Scientist: The site has an isoleucine sitting among three aspartates, a greasy spot in an acidic patch. It belongs to an MI domain-containing protein from Puccinia graminis f. sp. tritici, and the binder is a 69-residue minibinder.

The target is: MKTDEISDEQAKRAVKSRVDEFFHVRSVAEAFASFVSLSQTRHHQLIHSLVEKTLEKKAADVNLTASLFQHLVKENIVPLDIFLKGFTPVIEQLDDTSIDVRFAYEFTGKLLKAAGLAEKEVAELAQKIDTEMLDQAAKRLLDGFKSAALQ

The starting design is: SIELYRFQIKFLRRLVKRLAKLAKGLSGPEREEVEEIIRILQQIILRLREELAAAEEAAEAAEEAEEHQ

Predicted complex (target, then binder):
């Protein structure tokens, strides 16, 4: 894999390009190769951007991203700690996002399941949601996770 | 109506966050009064989220019915 020799600005452009191509091309195999070609130190940025962009899309796009995450897990490309690092900023803003994105909790729950998280790990992430009603938000995320069906 | 619910929820959440910050600098009866206001606002936010969800569900149902005509 490439070393972490690119600037933060170059990394943002590389991440954006890969994410845009993913939703355009819609091939998990090509996305996997593209993901692996980026330095491992930047993988959390790819995860973050994929989750963030997917939440504003439709169920078919969520299924597409879930399929990529399942493949990354199957091939041991992205370890749990990197998924957690990528998801965390999205989780923190999830309650705000849900005001404008009706299925934000359900979509996030599905992506967490696709990333191979256990219920305990999802519960721990849910405590990071920035909200005035944490018990309700955590329940919404866990319900979305438990009800998610992977292809 | 959906956009109005979204605006109201966002506005009230910002207000709750500012009141929570204010309460941290207060004590005794003044803090208790602000915290009571926060609880009331949280109940209003919850009701608005329920109404938003109902409005979104109704809009989705109407769109599906039109597609099948």

How do they meet?

Colleague: All the structures and changes in binding here are computed, not measured. The binder's first helix lays R6, I9 and K10 against that isoleucine, target I99, while K10 and R13 pair with the surrounding D95, D96 and D100. Its second helix runs from target E132, past Q136 and D95, to R102.

Scientist: What does a step with I45F and E57Y, both in the binder's second helix, do?

Colleague: Predicted binding is reduced. F45 rests on target M133, which I45 only grazed, and binder L46 now reaches M133 too. Y57, like E57, hardly meets target R102. These contacts don't explain the loss, and neither substitution can be singled out. The starting design remains the baseline.

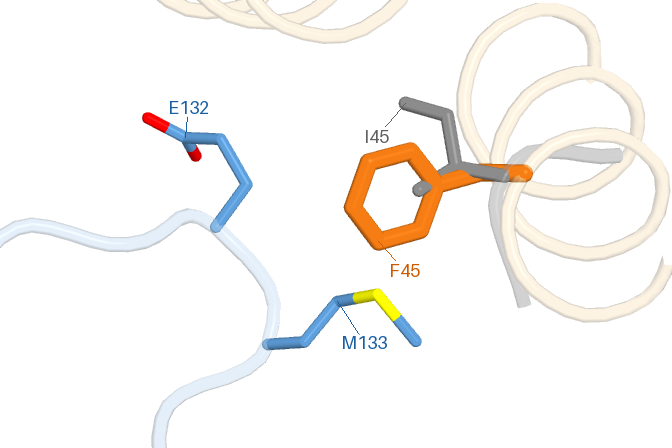
I45F beside target E132 and M133, with the old side chain gray, the new one orange and target residues blue. In every panel, a dashed line is a polar contact in that particular model; a bond that most other predictions lack is treated as absent in the text.

Scientist: And K10R, in the first helix?

Colleague: Predicted binding is essentially unchanged. Arginine keeps lysine's contact with target I99 and salt bridge to D100, and adds a bridge to D96. Binder R6 also bridges to D100, and L46 meets M133. Either positive side chain seems to serve, and K10 stays.

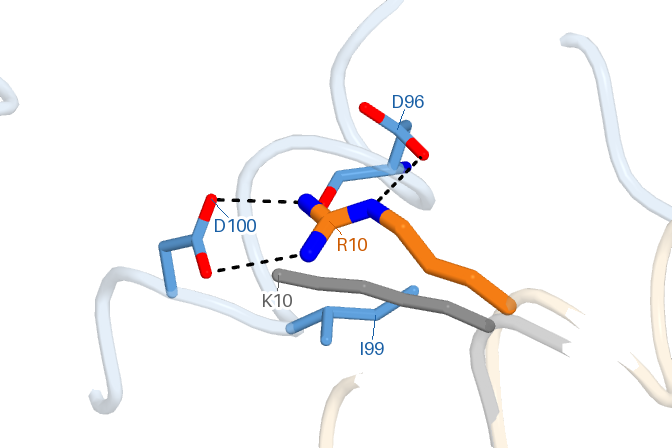
K10R with target D96, I99 and D100.

Scientist: What about R49Y, in the second helix?

Colleague: The design is far less likely to bind, by the model. R49 forms a salt bridge with target D95 and hydrogen bonds to its backbone and to S98. The tyrosine variant has no reliable placement. Arginine's charge and reach probably outweigh any repulsion from nearby target R140.

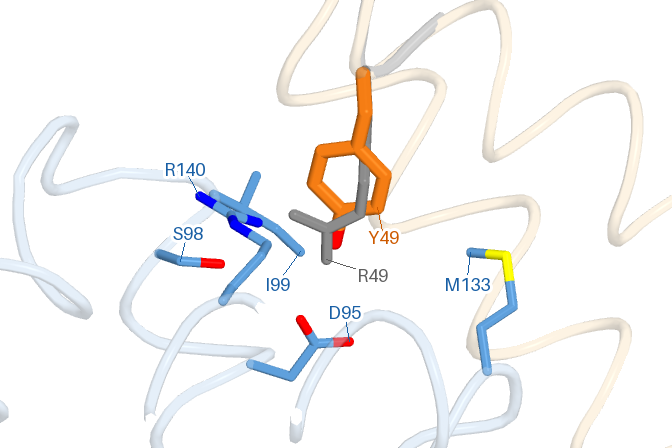
R49Y laid onto the earlier pose, with target D95, S98, I99, M133 and R140.

Scientist: Suppose R6K comes with E56D, one in each helix.

Colleague: That leaves predicted binding about the same. K6 still lies against target I99 but loses arginine's hydrogen bond to its backbone and the contact with D100. D56 touches target R102 as E56 did. Both charges are preserved, which may explain the tolerance. Neither is kept.

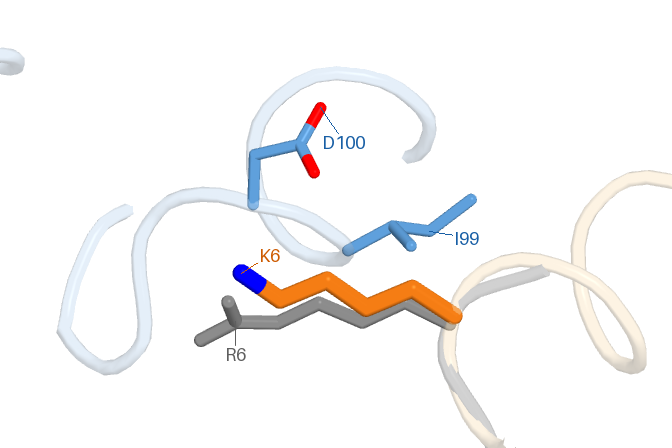
R6K with target I99 and D100.

Scientist: How does I45V fare?

Colleague: It is about level with the baseline by the score. I45 only brushes target M133, and the shorter valine makes no lasting contact, so there is probably little to lose.

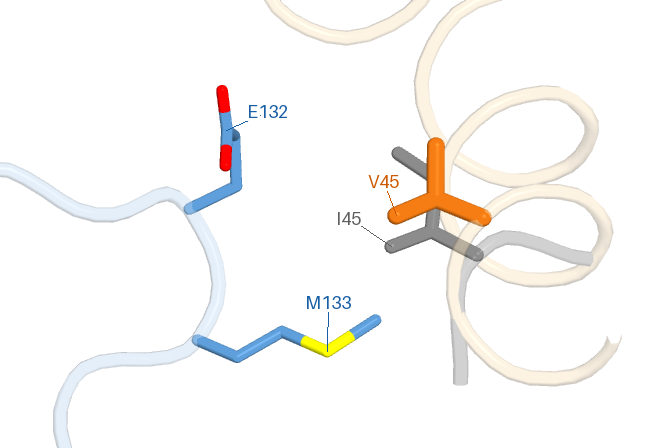
I45V with target E132 and M133.

Scientist: And K10E?

Colleague: Predicted binding is sharply reduced, and the model cannot settle on a complex. Lysine paired with target D100, whereas glutamate would bring a negative charge close to D96 and D100. Repulsion is a likely contributor.

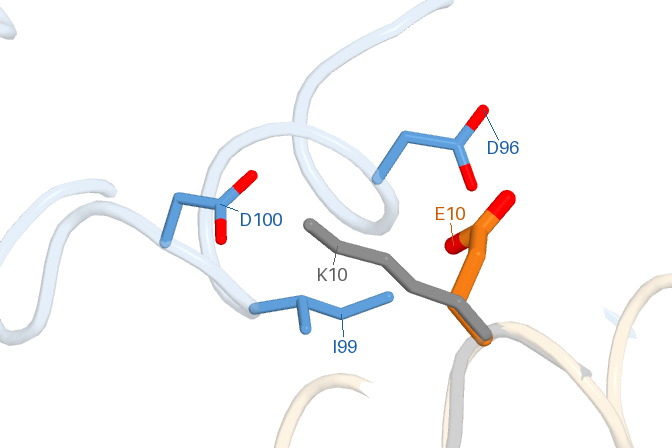
K10E laid onto the earlier pose, with target D96, I99 and D100.

Scientist: What happens with E56H and E60Q, toward the end of the second helix?

Colleague: Predicted binding hardly moves. H56 takes over glutamate's contact with target R102, and Q60 replaces a salt bridge to R102 with a hydrogen bond. Neutral partners apparently suffice there. The baseline stands.

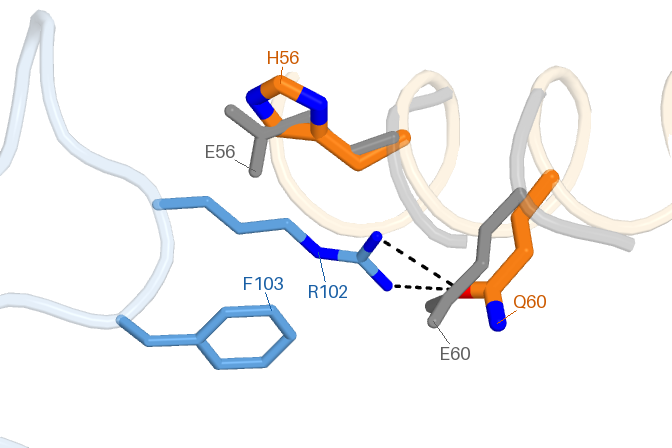
E56H and E60Q with target R102 and F103.

Scientist: What does K10Y give?

Colleague: A design far inferior by the score, with no dependable pose. Tyrosine could in principle cover target I99, but it cannot replace the salt bridge to D100. Since a neutral ring fares badly, as glutamate does, the position seems to need positive charge.

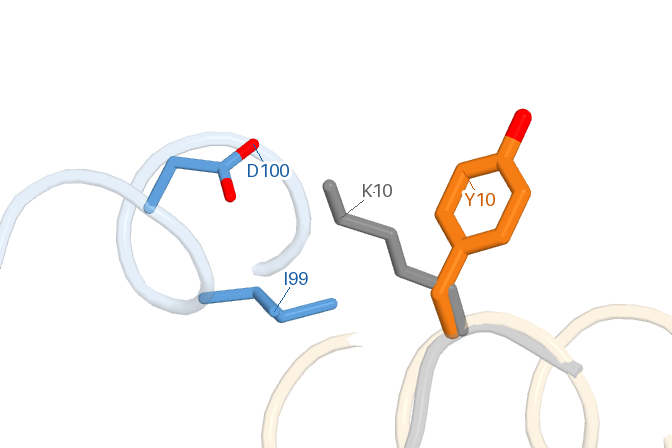
K10Y laid onto the earlier pose, with target I99 and D100.

Scientist: Take R6N with E56L.

Colleague: Binding becomes much less likely, by the model, and the binder's position is uncertain. Asparagine is shorter than the arginine that reached target I99 and D100, and uncharged, while leucine puts a hydrocarbon beside R102. I suspect R6N, given the tolerance at 56, but the two aren't separated.

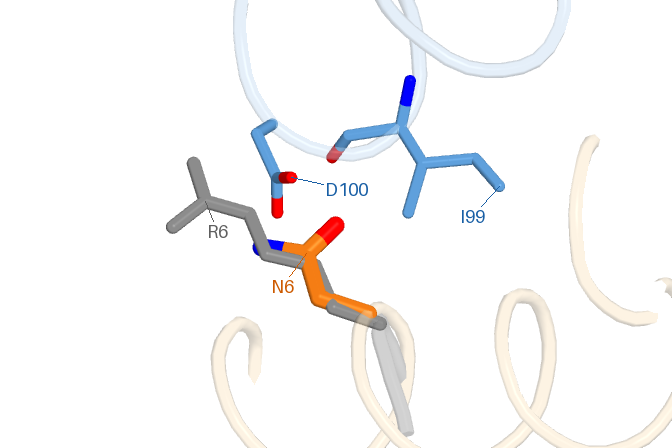
R6N with target I99 and D100.

Scientist: And K10R together with Q42K, in the second helix?

Colleague: Predicted binding is improved, and both substitutions enter the baseline. R10 keeps its contact with target I99, bridges D96 and D100, and hydrogen bonds to the D96 backbone. K42 retains glutamine's bond to the E132 backbone and also lies against M133. The R6 bridge to D100 and the L46 contact with M133 appear again. K10R alone made no clear difference, so the gain presumably needs Q42K, by itself or in combination. Extra positive charge may suit this acidic surface.

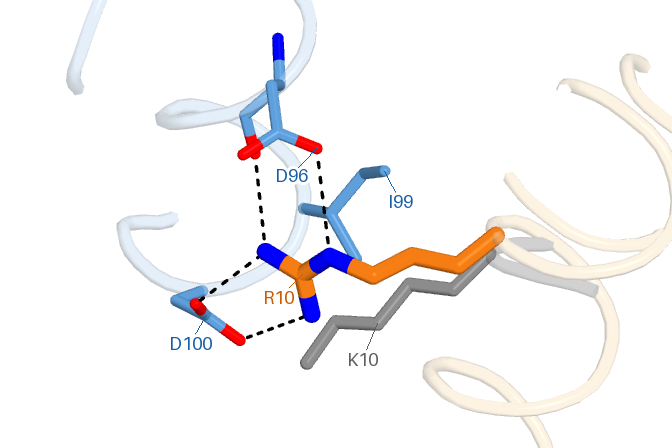
K10R with target D96, I99 and D100.

Scientist: From that baseline, what does L46D do?

Colleague: Predicted binding is much the same. Leucine's packing against target M133 and Q136 gives way to a hydrogen bond from aspartate to Q136. One interaction may offset the other, and L46 stays.

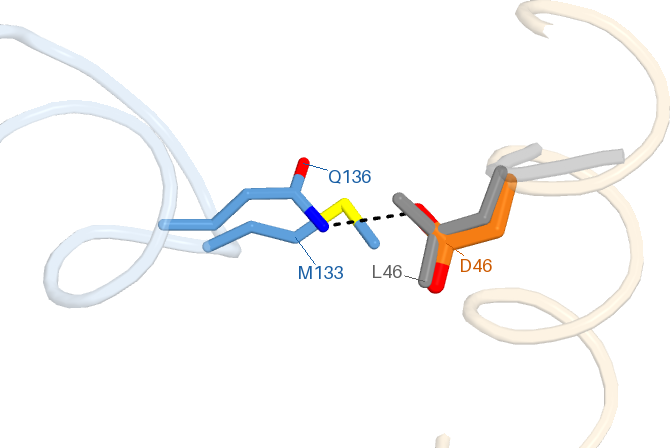
L46D with target M133 and Q136.

Scientist: What about V16A, in the first helix?

Colleague: It is inferior by the score. Valine sits against target E132, which alanine scarcely reaches. Even a charged residue offers carbon atoms to pack against, and losing that fit probably accounts for the drop.

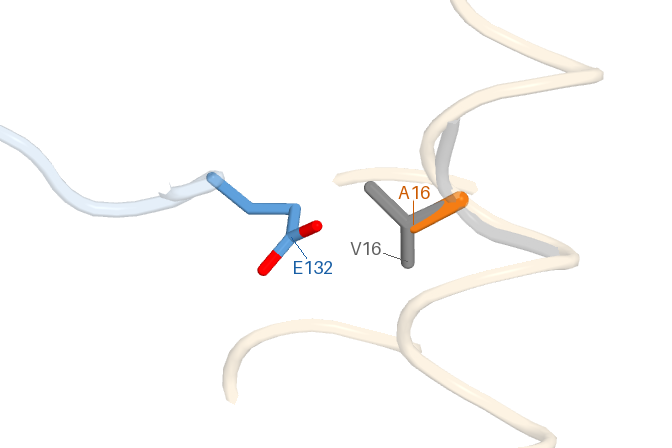
V16A with target E132.

Scientist: Now R10I with E60T?

Colleague: Predicted binding is greatly reduced, with no trustworthy arrangement of the two chains. Isoleucine cannot form R10's salt bridges to target D96 and D100, nor threonine E60's bridge to R102. The earlier losses at position 10 point toward R10I, though E60T may contribute.

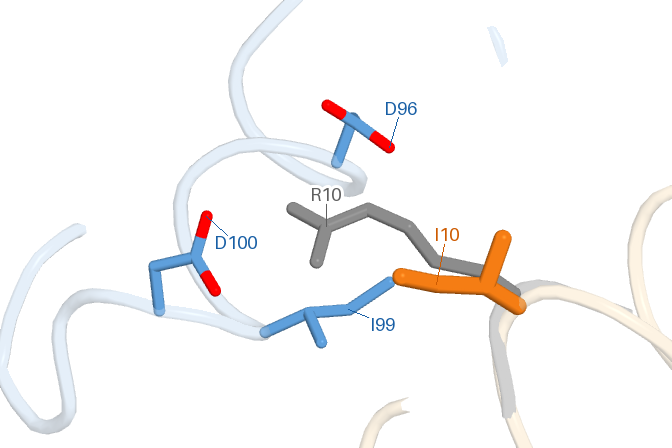
R10I laid onto the earlier pose, with target D96, I99 and D100.

Scientist: How about R6Y with L46V?

Colleague: By the model, that pair is far less likely to bind, and its docking is unresolved. R6 was hydrogen bonding to the backbone of target I99 and D100 and pairing with D100's charge. L46 lay on M133 and Q136. Position 46 tolerated aspartate, so losing the arginine is the likelier cause, though this step can't prove it.

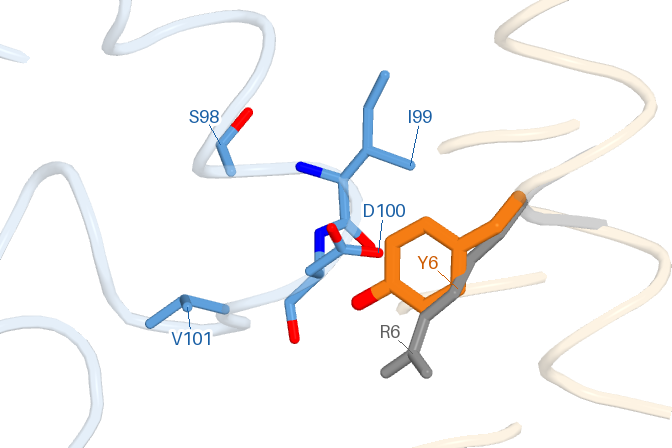
R6Y with target S98, I99, D100 and V101.

Scientist: And E56Q on its own?

Colleague: It is superior by the score and joins the baseline. Glutamine lies against target R102 just as glutamate did, so the contacts don't explain the gain. Shedding a negative charge near an acidic site might help, but the earlier pair containing E56H brought no such benefit.

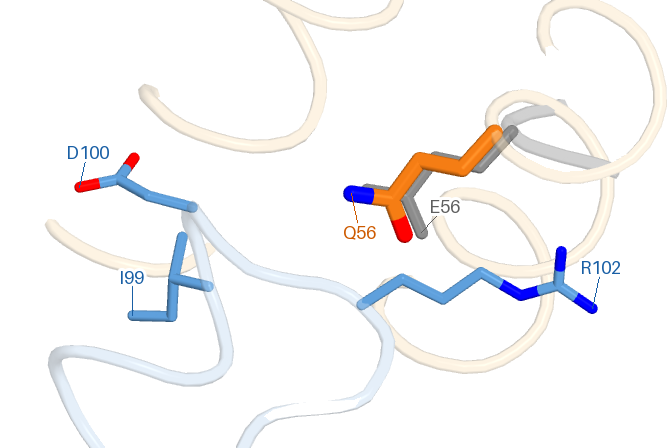
E56Q with target I99, D100 and R102.

Scientist: What comes of R13M, in the first helix?

Colleague: Predicted binding is improved, so M13 is carried forward. R13 had salt bridges to target D95, D96 and E132 and a hydrogen bond to the D130 backbone. Methionine gives those up and nestles against target M133. Binder K17 now rests on E132, while R49 loses its bond to the D95 backbone. Burying a charge means stripping away its water, so a flexible nonpolar side chain may suit this spot better than those salt bridges did.

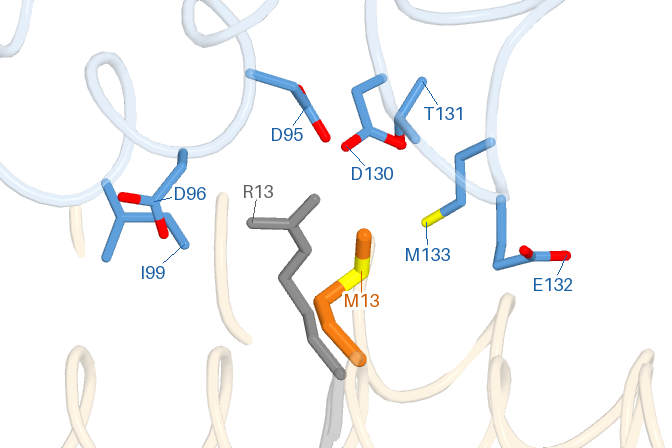
R13M with target D95, D96, I99, D130, T131, E132 and M133.

Scientist: What does E60Q do by itself?

Colleague: Predicted binding is effectively unchanged. The salt bridge to target R102 again becomes a hydrogen bond, which suggests the charge matters little here. E60 stays.

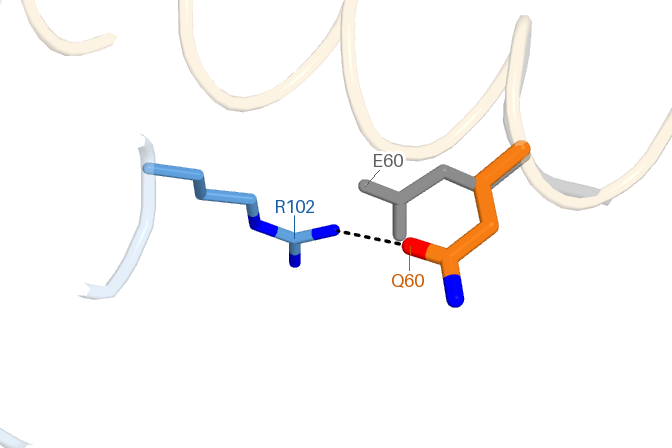
E60Q with target R102.

Scientist: And E57Q, nearby?

Colleague: The design is about as likely to bind as before, by the model. In this baseline, E57 both lies against target R102 and forms a salt bridge with it. Glutamine keeps only the packing, so that bridge also seems dispensable. E57 stays.

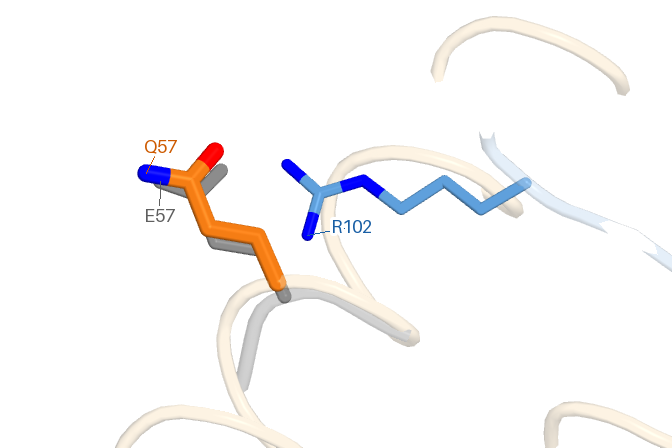
E57Q with target R102.

Scientist: What about R6H with V16H, both in the first helix?

Colleague: Predicted binding is strongly reduced, and no convincing complex emerges. Histidine is shorter than arginine and mostly neutral, so it is unlikely to reproduce R6's hold on target I99 and D100. At 16, it puts a polar ring where valine met E132. Either could be responsible, and the baseline is kept.

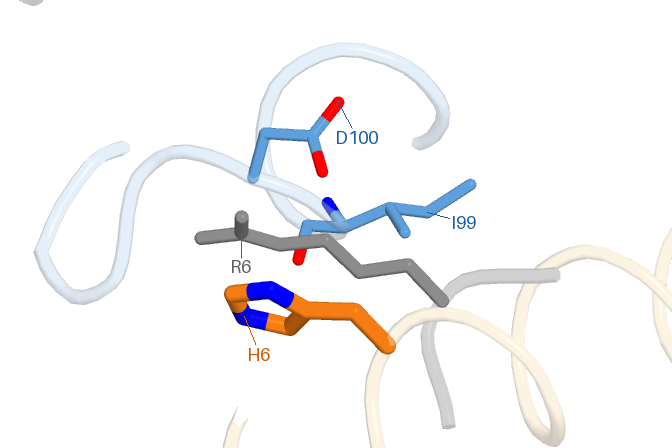
R6H with target I99 and D100.

Scientist: Where does that leave the design?

Colleague: The best design carries K10R, R13M, Q42K and E56Q. It is far superior to the start by the score, and its interface is predicted with confidence.

Its sequence is: SIELYRFQIRFLMRLVKRLAKLAKGLSGPEREEVEEIIRILKQIILRLREELAAAQEAAEAAEEAEEHQ

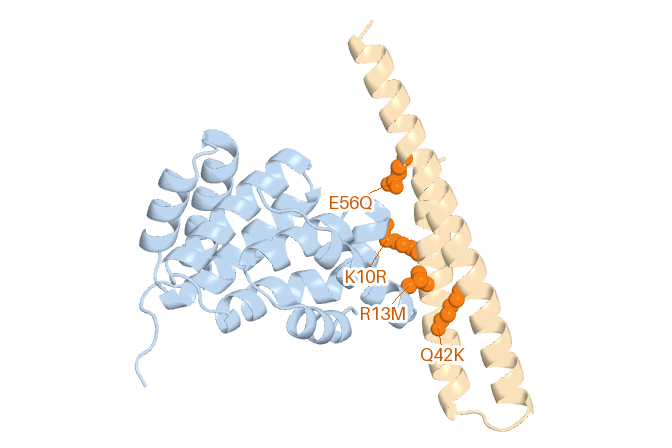
The whole final complex, target pale blue and binder pale orange, with side chains that differ from the start as orange spheres.

Scientist: So what does this target want from a binder?

Colleague: The predictions favor long, positive side chains at binder positions 6, 10 and 49. Those at 6 and 10 join I9 against target I99 while reaching the neighboring aspartates, and R49 engages D95 and S98. Around target E132 and M133 they favor packing, with methionine at 13, valine over alanine at 16, and lysine at 42, tested only alongside R10. Near target R102, glutamine is preferred at 56, and either glutamate or glutamine serves at 57 or 60. Position 45 tolerates valine, and 46 tolerates aspartate.

They argue against an acidic or neutral residue at 10 and tyrosine at 49. Neutral residues at 6 also look risky, though each came with a second substitution. Counting salt bridges is a poor guide here, since position 13 is predicted to do better with a methionine that makes none.